User: The target is the mRNA interferase HigB from Pseudomonadota.

Target sequence: MHVITHARITEASQKWPHAQSALDGWYRIIKANDPKDFAAMKALFPAVDKVGKFYVFDIGGNKIRLIAVVMYKAKKVYIRHVLTHKEYDNENWKEG

Starting nanobody, numbered sequentially along its chain: EVQLVESGGGLVQAGGSLRLSCVASGIITNNNLLAWYRQPPGNERDWVATIFDDILDYADSVKGRFTVSRDNAKNTLYLQMNSLEPEDTATYYCWDDDTQIWGQGTLVTVSS

Co-folded model of the target and the binder:
Amino acid sequence: MHVITHARITEASQKWPHAQSALDGWYRIIKANDPKDFAAMKALFPAVDKVGKFYVFDIGGNKIRLIAVVMYKAKKVYIRHVLTHKEYDNENWKEG
Amino acid sequence: EVQLVESGGGLVQAGGSLRLSCVASGIITNNNLLAWYRQPPGNERDWVATIFDDILDYADSVKGRFTVSRDNAKNTLYLQMNSLEPEDTATYYCWDDDTQIWGQGTLVTVSS
């Protein structure tokens, strides 16, 4: 699948250098695979959660939450937010 | 049940411009993932552009020529098409990813 955009991963890696390897790992797995639904995505990322339309990926052993929308028909993943666990628990990211 | 209605298609000469509209029966917000697709005659439906919050994404074949936008107050998605080429001839569809609903389509014909 195509990630929109890789710049969000680069920015997050600069902000949290200790998470760079985990973020790169997530990016490579997404880029190398074409899951067709949530069940297929959960097979790739067993800790992934779906909150409404949002996919919430656990990056770096619960340090970072990557929030995305997945457009399976176009084979695209749109990164909405990359948050710390604390920022995610604050739930402001659910606001439009 | 959500419905999408495209309009603004027609015949245009190469190099011309056209603006397509897609009106949704339901409320759209910045959290809706909306897209344009097109189906050239005798071909599959191809992705053209996506708008989602502040994210704008375009197929390589239309970058720099097409602009996707929306007016949430009017529940309307737009596609501004500039520098049209005969290869842009297709039926254009809007897509709402949240509801998985297609519009009826609007035909764009670009003549040389």

The structures and binding outcomes here are all computer predictions, not measurements.

What happens in the first trial, with Asp53Ser in the binder's CDR2?

Advisor: Predicted binding stays about the same, so the starting design remains the running best. The binder's Asp53 rests against the target's Arg80 and forms a salt bridge with it, whereas the smaller, neutral serine only grazes that arginine. The bridge apparently adds little, as often happens when water competes for both charges.

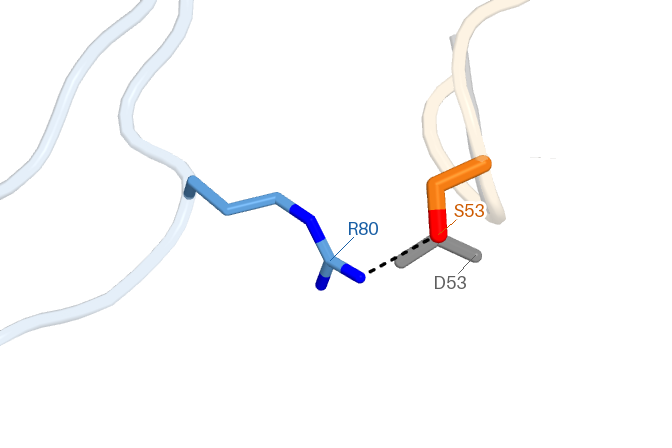
Asp53Ser beside the target's Arg80, with the old side chain in gray, the new one in orange and the target in blue. The close-ups each come from a single predicted structure, whose polar contacts are dashed; the text follows the consensus of the predictions, so the two can differ.

User: What about Phe52Arg, next door?

Advisor: The modelled interaction gets much weaker, and the mutation is dropped. The binder's Phe52 lies against the target's Val69, Tyr78 and Arg80. With arginine there is no reliable bound structure to inspect, but a positive charge probably suits neither the nonpolar surface nor the nearby Arg80.

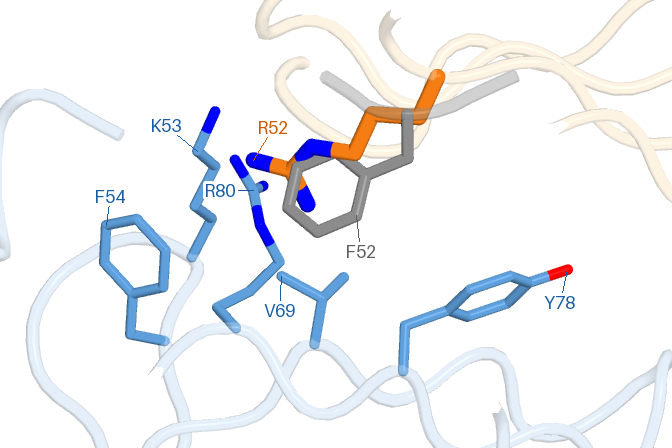
Phe52Arg with the target's Lys53, Phe54, Val69, Tyr78 and Arg80.

User: How does Asp57Ser/Asp98Gly fare, across CDR2 and CDR3?

Advisor: The pair is expected to reduce affinity and is not kept. The binder's Asp57 forms a salt bridge with the target's Lys76, hydrogen bonds to Tyr78, and sits against both Ile4 and Tyr78. The binder's Asp98 pairs with the target's Lys53. The variant cannot be placed with confidence. Removing the partners of both lysines is a plausible cause, though this trial cannot divide the blame.

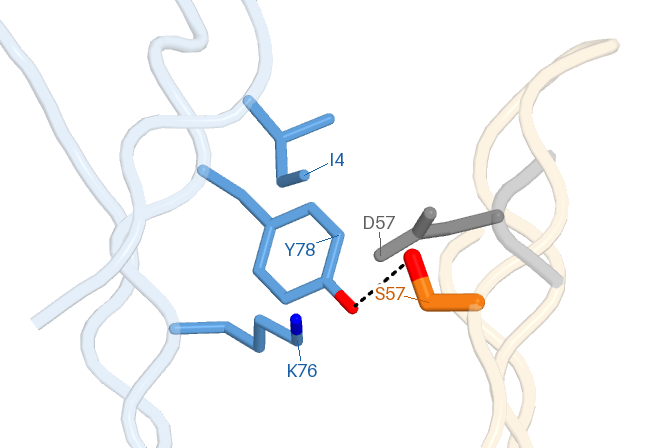
Asp57Ser with the target's Ile4, Lys76 and Tyr78.

User: And Phe52Met/Asp57Gly, both in CDR2?

Advisor: The predicted effect is strongly negative, so the starting design stays. A flexible chain replaces the ring that meets the target's Val69, Tyr78 and Arg80, while glycine removes the carboxylate that engages its Lys76 and Tyr78. No trustworthy binding arrangement emerges, and either mutation, or both, could be responsible.

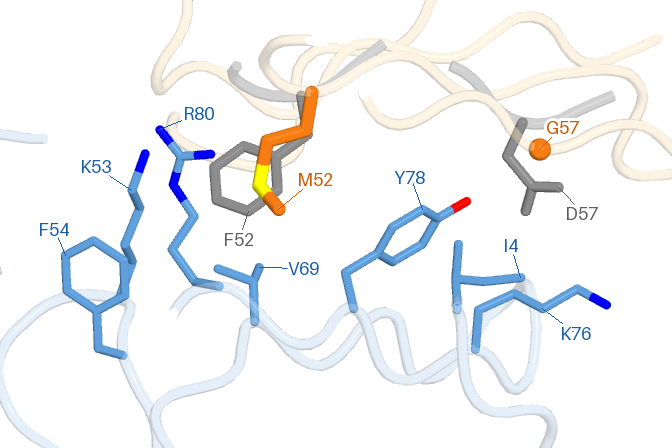
Phe52Met/Asp57Gly with target residues including Val69, Lys76, Tyr78 and Arg80.

User: What does Leu33Ile do in CDR1?

Advisor: It leaves expected affinity essentially unchanged and is not adopted. Leucine touches the target's Val69, Met71 and Tyr78, and isoleucine keeps Val69 and Met71. Meanwhile, the binder's Asp97 gains contact with Met71 as its Tyr37 loses it. The site seems to tolerate a differently branched hydrophobic side chain of the same size.

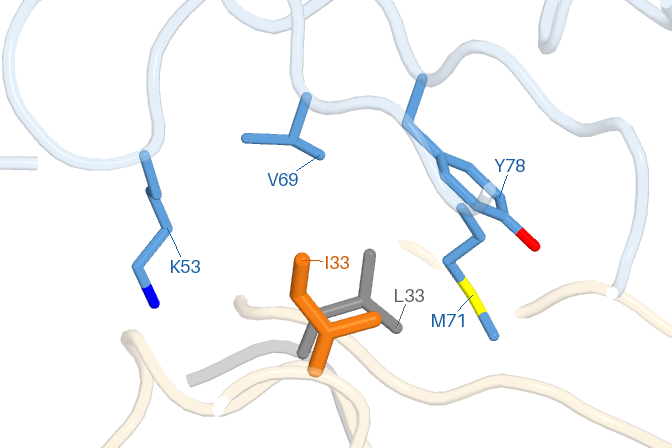
Leu33Ile with the target's Lys53, Val69, Met71 and Tyr78.

User: What is the outcome of Asp98Ile in CDR3?

Advisor: It is predicted to impair binding and is discarded. Isoleucine cannot replace the aspartate's salt bridge to the target's Lys53. How this variant would sit is uncertain, but the single mutation suggests that this charge pair matters more than the one with the target's Arg80.

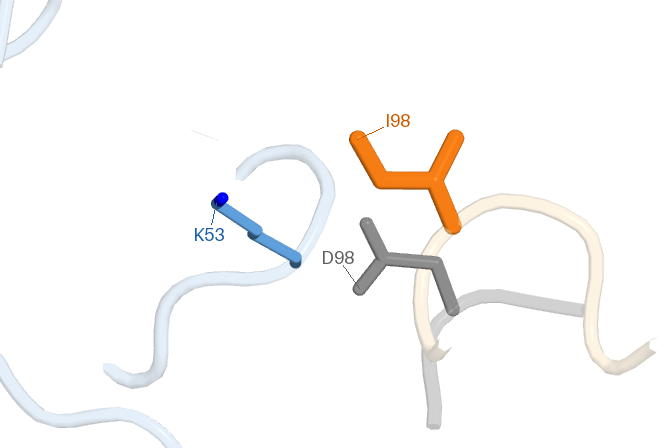
Asp98Ile beside the target's Lys53.

User: How about Asn32Glu/Thr50Trp, in CDR1 and CDR2?

Advisor: Together they are expected to reduce affinity sharply, and neither is kept. The binder's Asn32 only brushes the target's Lys53, while its Thr50 sits against the target's Tyr78 and hydrogen bonds to it. The variant has no dependable bound structure. Tryptophan may be too bulky for the threonine's space, although the new glutamate could also contribute.

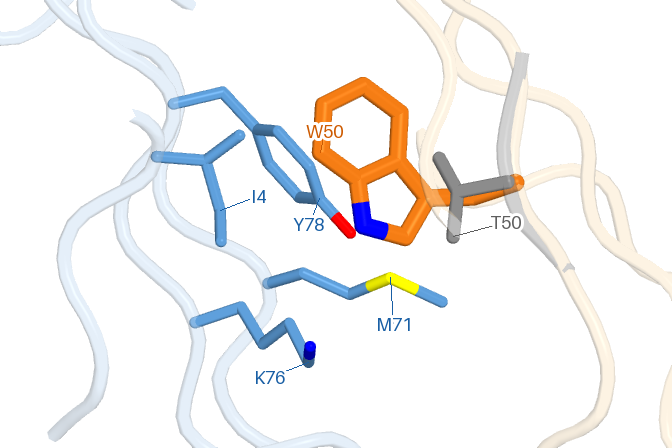
Thr50Trp, overlaid on the earlier design's pose, with the target's Ile4, Met71, Lys76 and Tyr78.

User: What does Asp97Asn do in CDR3?

Advisor: The modelled interaction gets stronger, and this variant becomes the running best. Aspartate hardly reaches the target's Val70 and Met71, but asparagine hydrogen bonds to the Val70 backbone and settles against Met71. Its neutral amide can donate a hydrogen bond, which a carboxylate cannot, and is probably easier to accommodate against this target strand and its nonpolar methionine.

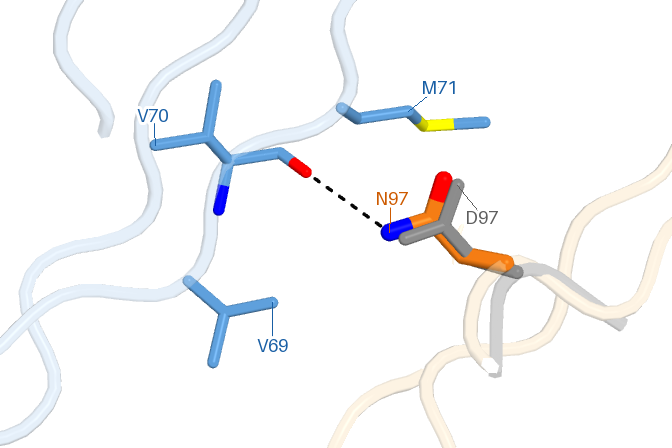
Asp97Asn with the target's Val69, Val70 and Met71.

User: With Asn97 carried forward, what follows from Asp57Trp?

Advisor: This is predicted to impair binding severely, so Asp57 stays. Tryptophan gives up the salt bridge to the target's Lys76 and puts a large ring where a small carboxylate bonds to the target's Tyr78. Lost charge and crowding are both plausible, but the complex is too uncertain to distinguish them.

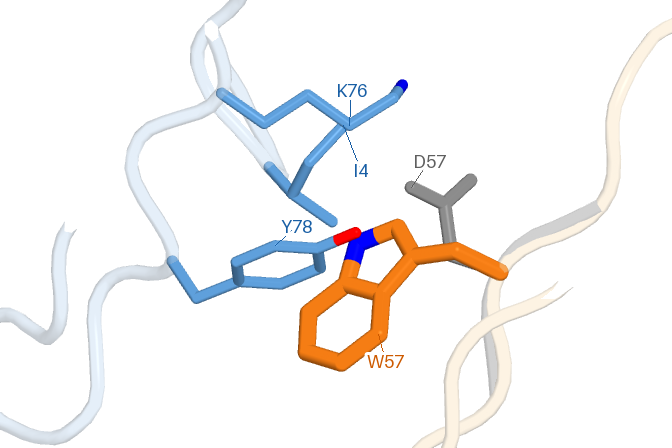
Asp57Trp, overlaid on the earlier design's pose, with the target's Ile4, Lys76 and Tyr78.

User: And Thr50Lys in CDR2?

Advisor: It has a large negative predicted effect, leaving the running best as it is. Threonine fits against the target's Tyr78, whereas the lysine variant finds no convincing placement. A long, charged chain may be hard to bury there, especially near the target's Lys76. Limited room would also fit the earlier trial containing Thr50Trp.

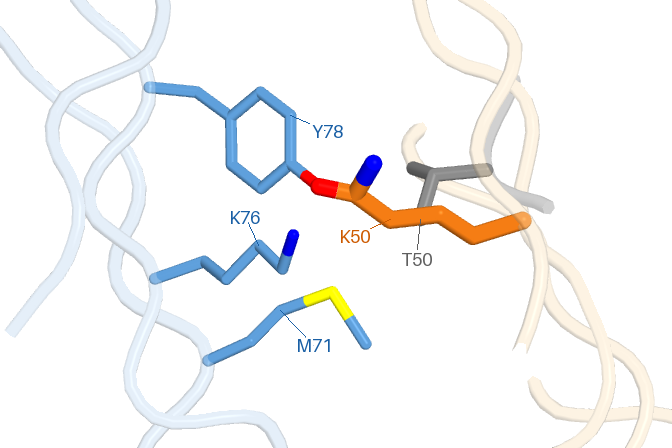
Thr50Lys with the target's Met71, Lys76 and Tyr78.

User: What comes of Asn32Phe/Phe52Met?

Advisor: The predicted effect is roughly neutral, and the pair is not carried forward. At binder position 32, phenylalanine skims the target's Lys53 just as asparagine does. The binder's Met52 keeps contact with the target's Val69 but loses Tyr78 and Arg80. Methionine thus seems tolerable here, which casts suspicion on Asp57Gly in the earlier pairing, although the designs differ elsewhere too.

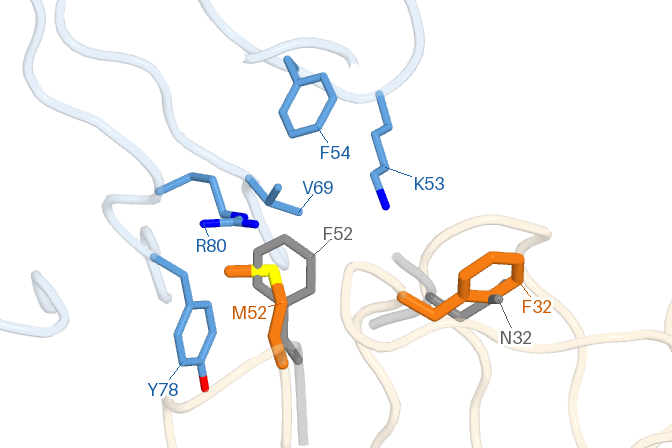
Asn32Phe/Phe52Met with the target's Lys53, Phe54, Val69, Tyr78 and Arg80.

User: How does Ile55Phe in CDR2 turn out?

Advisor: The modelled interaction gets weaker, so the mutation is set aside. Isoleucine leans on the target's Tyr78, while phenylalanine meets the target's Arg8 instead. The binder's Asp57 also loses its packing against the target's Ile4 and Tyr78, suggesting that the larger ring unsettles a valuable neighbor.

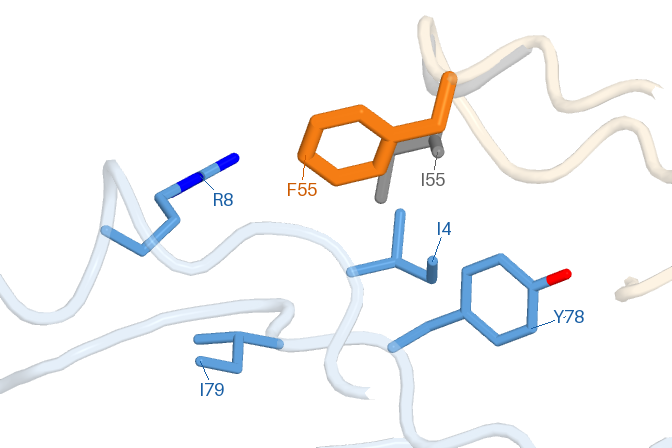
Ile55Phe with the target's Ile4, Arg8, Tyr78 and Ile79.

User: What about Phe52Ile/Asp53Ser?

Advisor: This pair is expected to enhance affinity, and both mutations join the running best. Isoleucine preserves the ring's contacts with the target's Val69, Tyr78 and Arg80. Serine gives up the salt bridge and lies only loosely by the target's Arg80 and Gly96. In CDR1, the binder's Asn31 gains packing against the target's Lys53 and Phe54, plus a hydrogen bond to the backbone of its Lys94.

Smaller CDR2 side chains may let the neighboring loop settle closer. Asp53Ser alone is neutral in the starting design, but Phe52Ile has not been isolated, so the credit belongs to the pair.

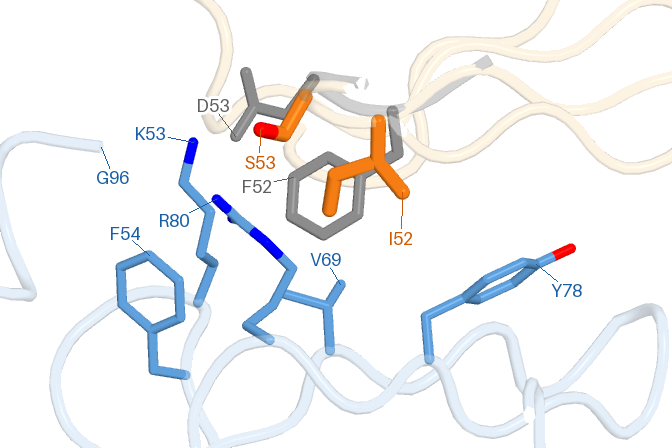
Phe52Ile/Asp53Ser with the target's Lys53, Phe54, Val69, Tyr78, Arg80 and Gly96.

User: What happens with Thr50Ala?

Advisor: It is predicted to improve binding and is carried forward. The hydrogen bond to the target's Tyr78 disappears, and alanine makes only marginal contact with that residue and Met71. Elsewhere, the binder's Ala35 and Trp47 now press against the target's Met71, while its Asn31 loses packing against the target's Lys53.

A smaller residue probably allows a closer fit around Met71 that outweighs the lost bond. That reading agrees with the poor predictions for the variants carrying lysine or tryptophan here.

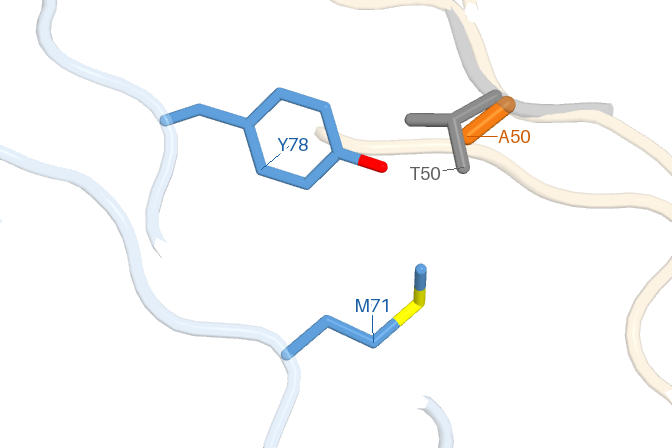
Thr50Ala with the target's Met71 and Tyr78.

User: How does Asp57Met fare on that design?

Advisor: The modelled interaction gets far weaker, and aspartate is retained. Methionine cannot reproduce the carboxylate's bonds to the target's Lys76 and Tyr78, and no reliable complex is predicted. Variants with serine, glycine, tryptophan or methionine here all lose ground, the first two alongside other mutations. This points to a need for aspartate's chemistry rather than size alone.

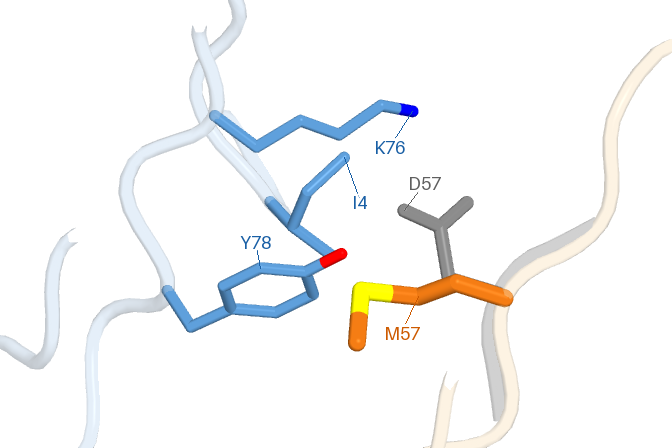
Asp57Met, overlaid on the earlier design's pose, with the target's Ile4, Lys76 and Tyr78.

User: And Ile55Val/Thr99Arg, in CDR2 and CDR3?

Advisor: The predicted effect is positive, making this the running best. Where isoleucine rests on the target's Tyr78, valine only brushes Ile4, Tyr78 and Arg80. Neither threonine nor arginine at binder position 99 makes a lasting target contact, and the binder's Asn31 loses a hydrogen bond to the target's Arg80. The contacts do not explain the gain, and neither mutation can be credited alone.

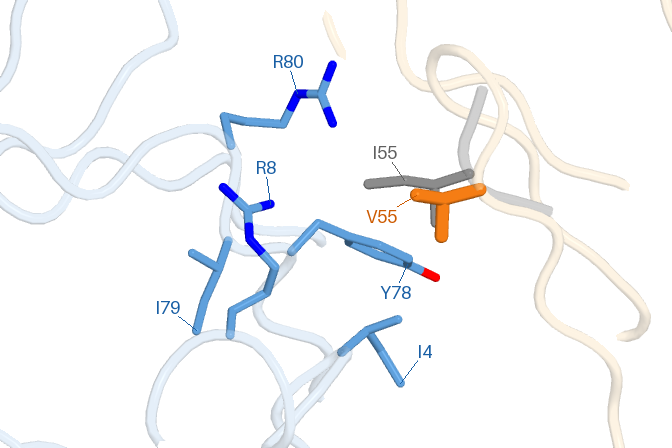
Ile55Val with the target's Ile4, Arg8, Tyr78, Ile79 and Arg80.

User: What does Ala35Thr do in CDR1?

Advisor: It is expected to reduce affinity greatly, so alanine stays. Both side chains touch the target's Met71, but with threonine the binder's framework Tyr37 loses contact with the target's Met71 and Lys73. The added branch may act as a wedge in an already close fit.

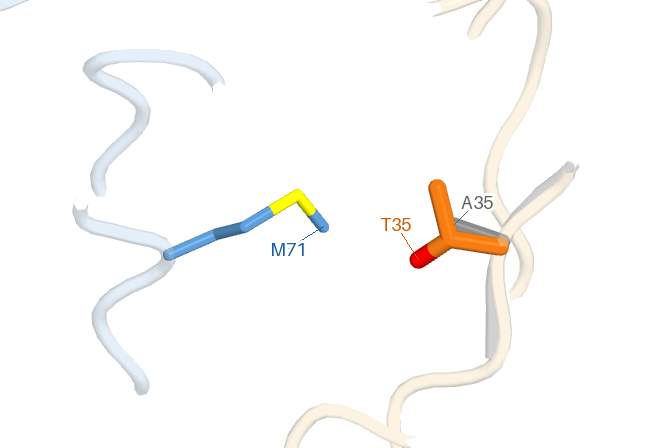
Ala35Thr beside the target's Met71.

User: Which design comes out best overall?

Advisor: It carries Thr50Ala/Phe52Ile/Asp53Ser/Ile55Val/Asp97Asn/Thr99Arg. Its predicted binding is far stronger than that of the starting design, and its interface is modelled with confidence.

Final sequence: EVQLVESGGGLVQAGGSLRLSCVASGIITNNNLLAWYRQPPGNERDWVAAIISDVLDYADSVKGRFTVSRDNAKNTLYLQMNSLEPEDTATYYCWDNDRQIWGQGTLVTVSS

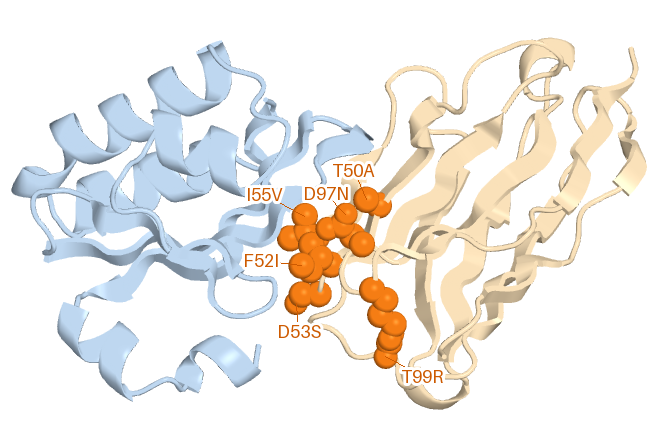
The whole final complex, with the target in pale blue, the binder in pale orange and the side chains that differ from the start as orange spheres.

User: What does this target want from a binder?

Advisor: The predictions favor close hydrophobic cover over the target strands bearing Val69, Met71 and Tyr78. Leucine or isoleucine serves at binder position 33, and position 52 suits a nonpolar residue, with isoleucine alongside Ser53 in the best design. The framework aromatics Tyr37, Trp47 and Trp102, with Trp95 in CDR3, extend that cover across the target's Met71, Lys73, Ala74 and Lys76, though no trial mutates them.

Among polar contacts, they favor the binder's Asp57 facing the target's Lys76 and Tyr78, Asp98 facing the target's Lys53, and a neutral Asn97 bonding to the target's Val70 backbone. The binder's Asn31 also keeps a backbone hydrogen bond to that lysine. The salt bridge to the target's Arg80 and the hydrogen bond from binder position 50 appear dispensable.

They also favor small side chains where space seems tight: alanine at binder positions 35 and 50, and a compact aliphatic residue at 55, where valine succeeds together with Arg99. They argue against added bulk at those three positions, positive charge at 50 or 52, and replacing the aspartates at 57 and 98.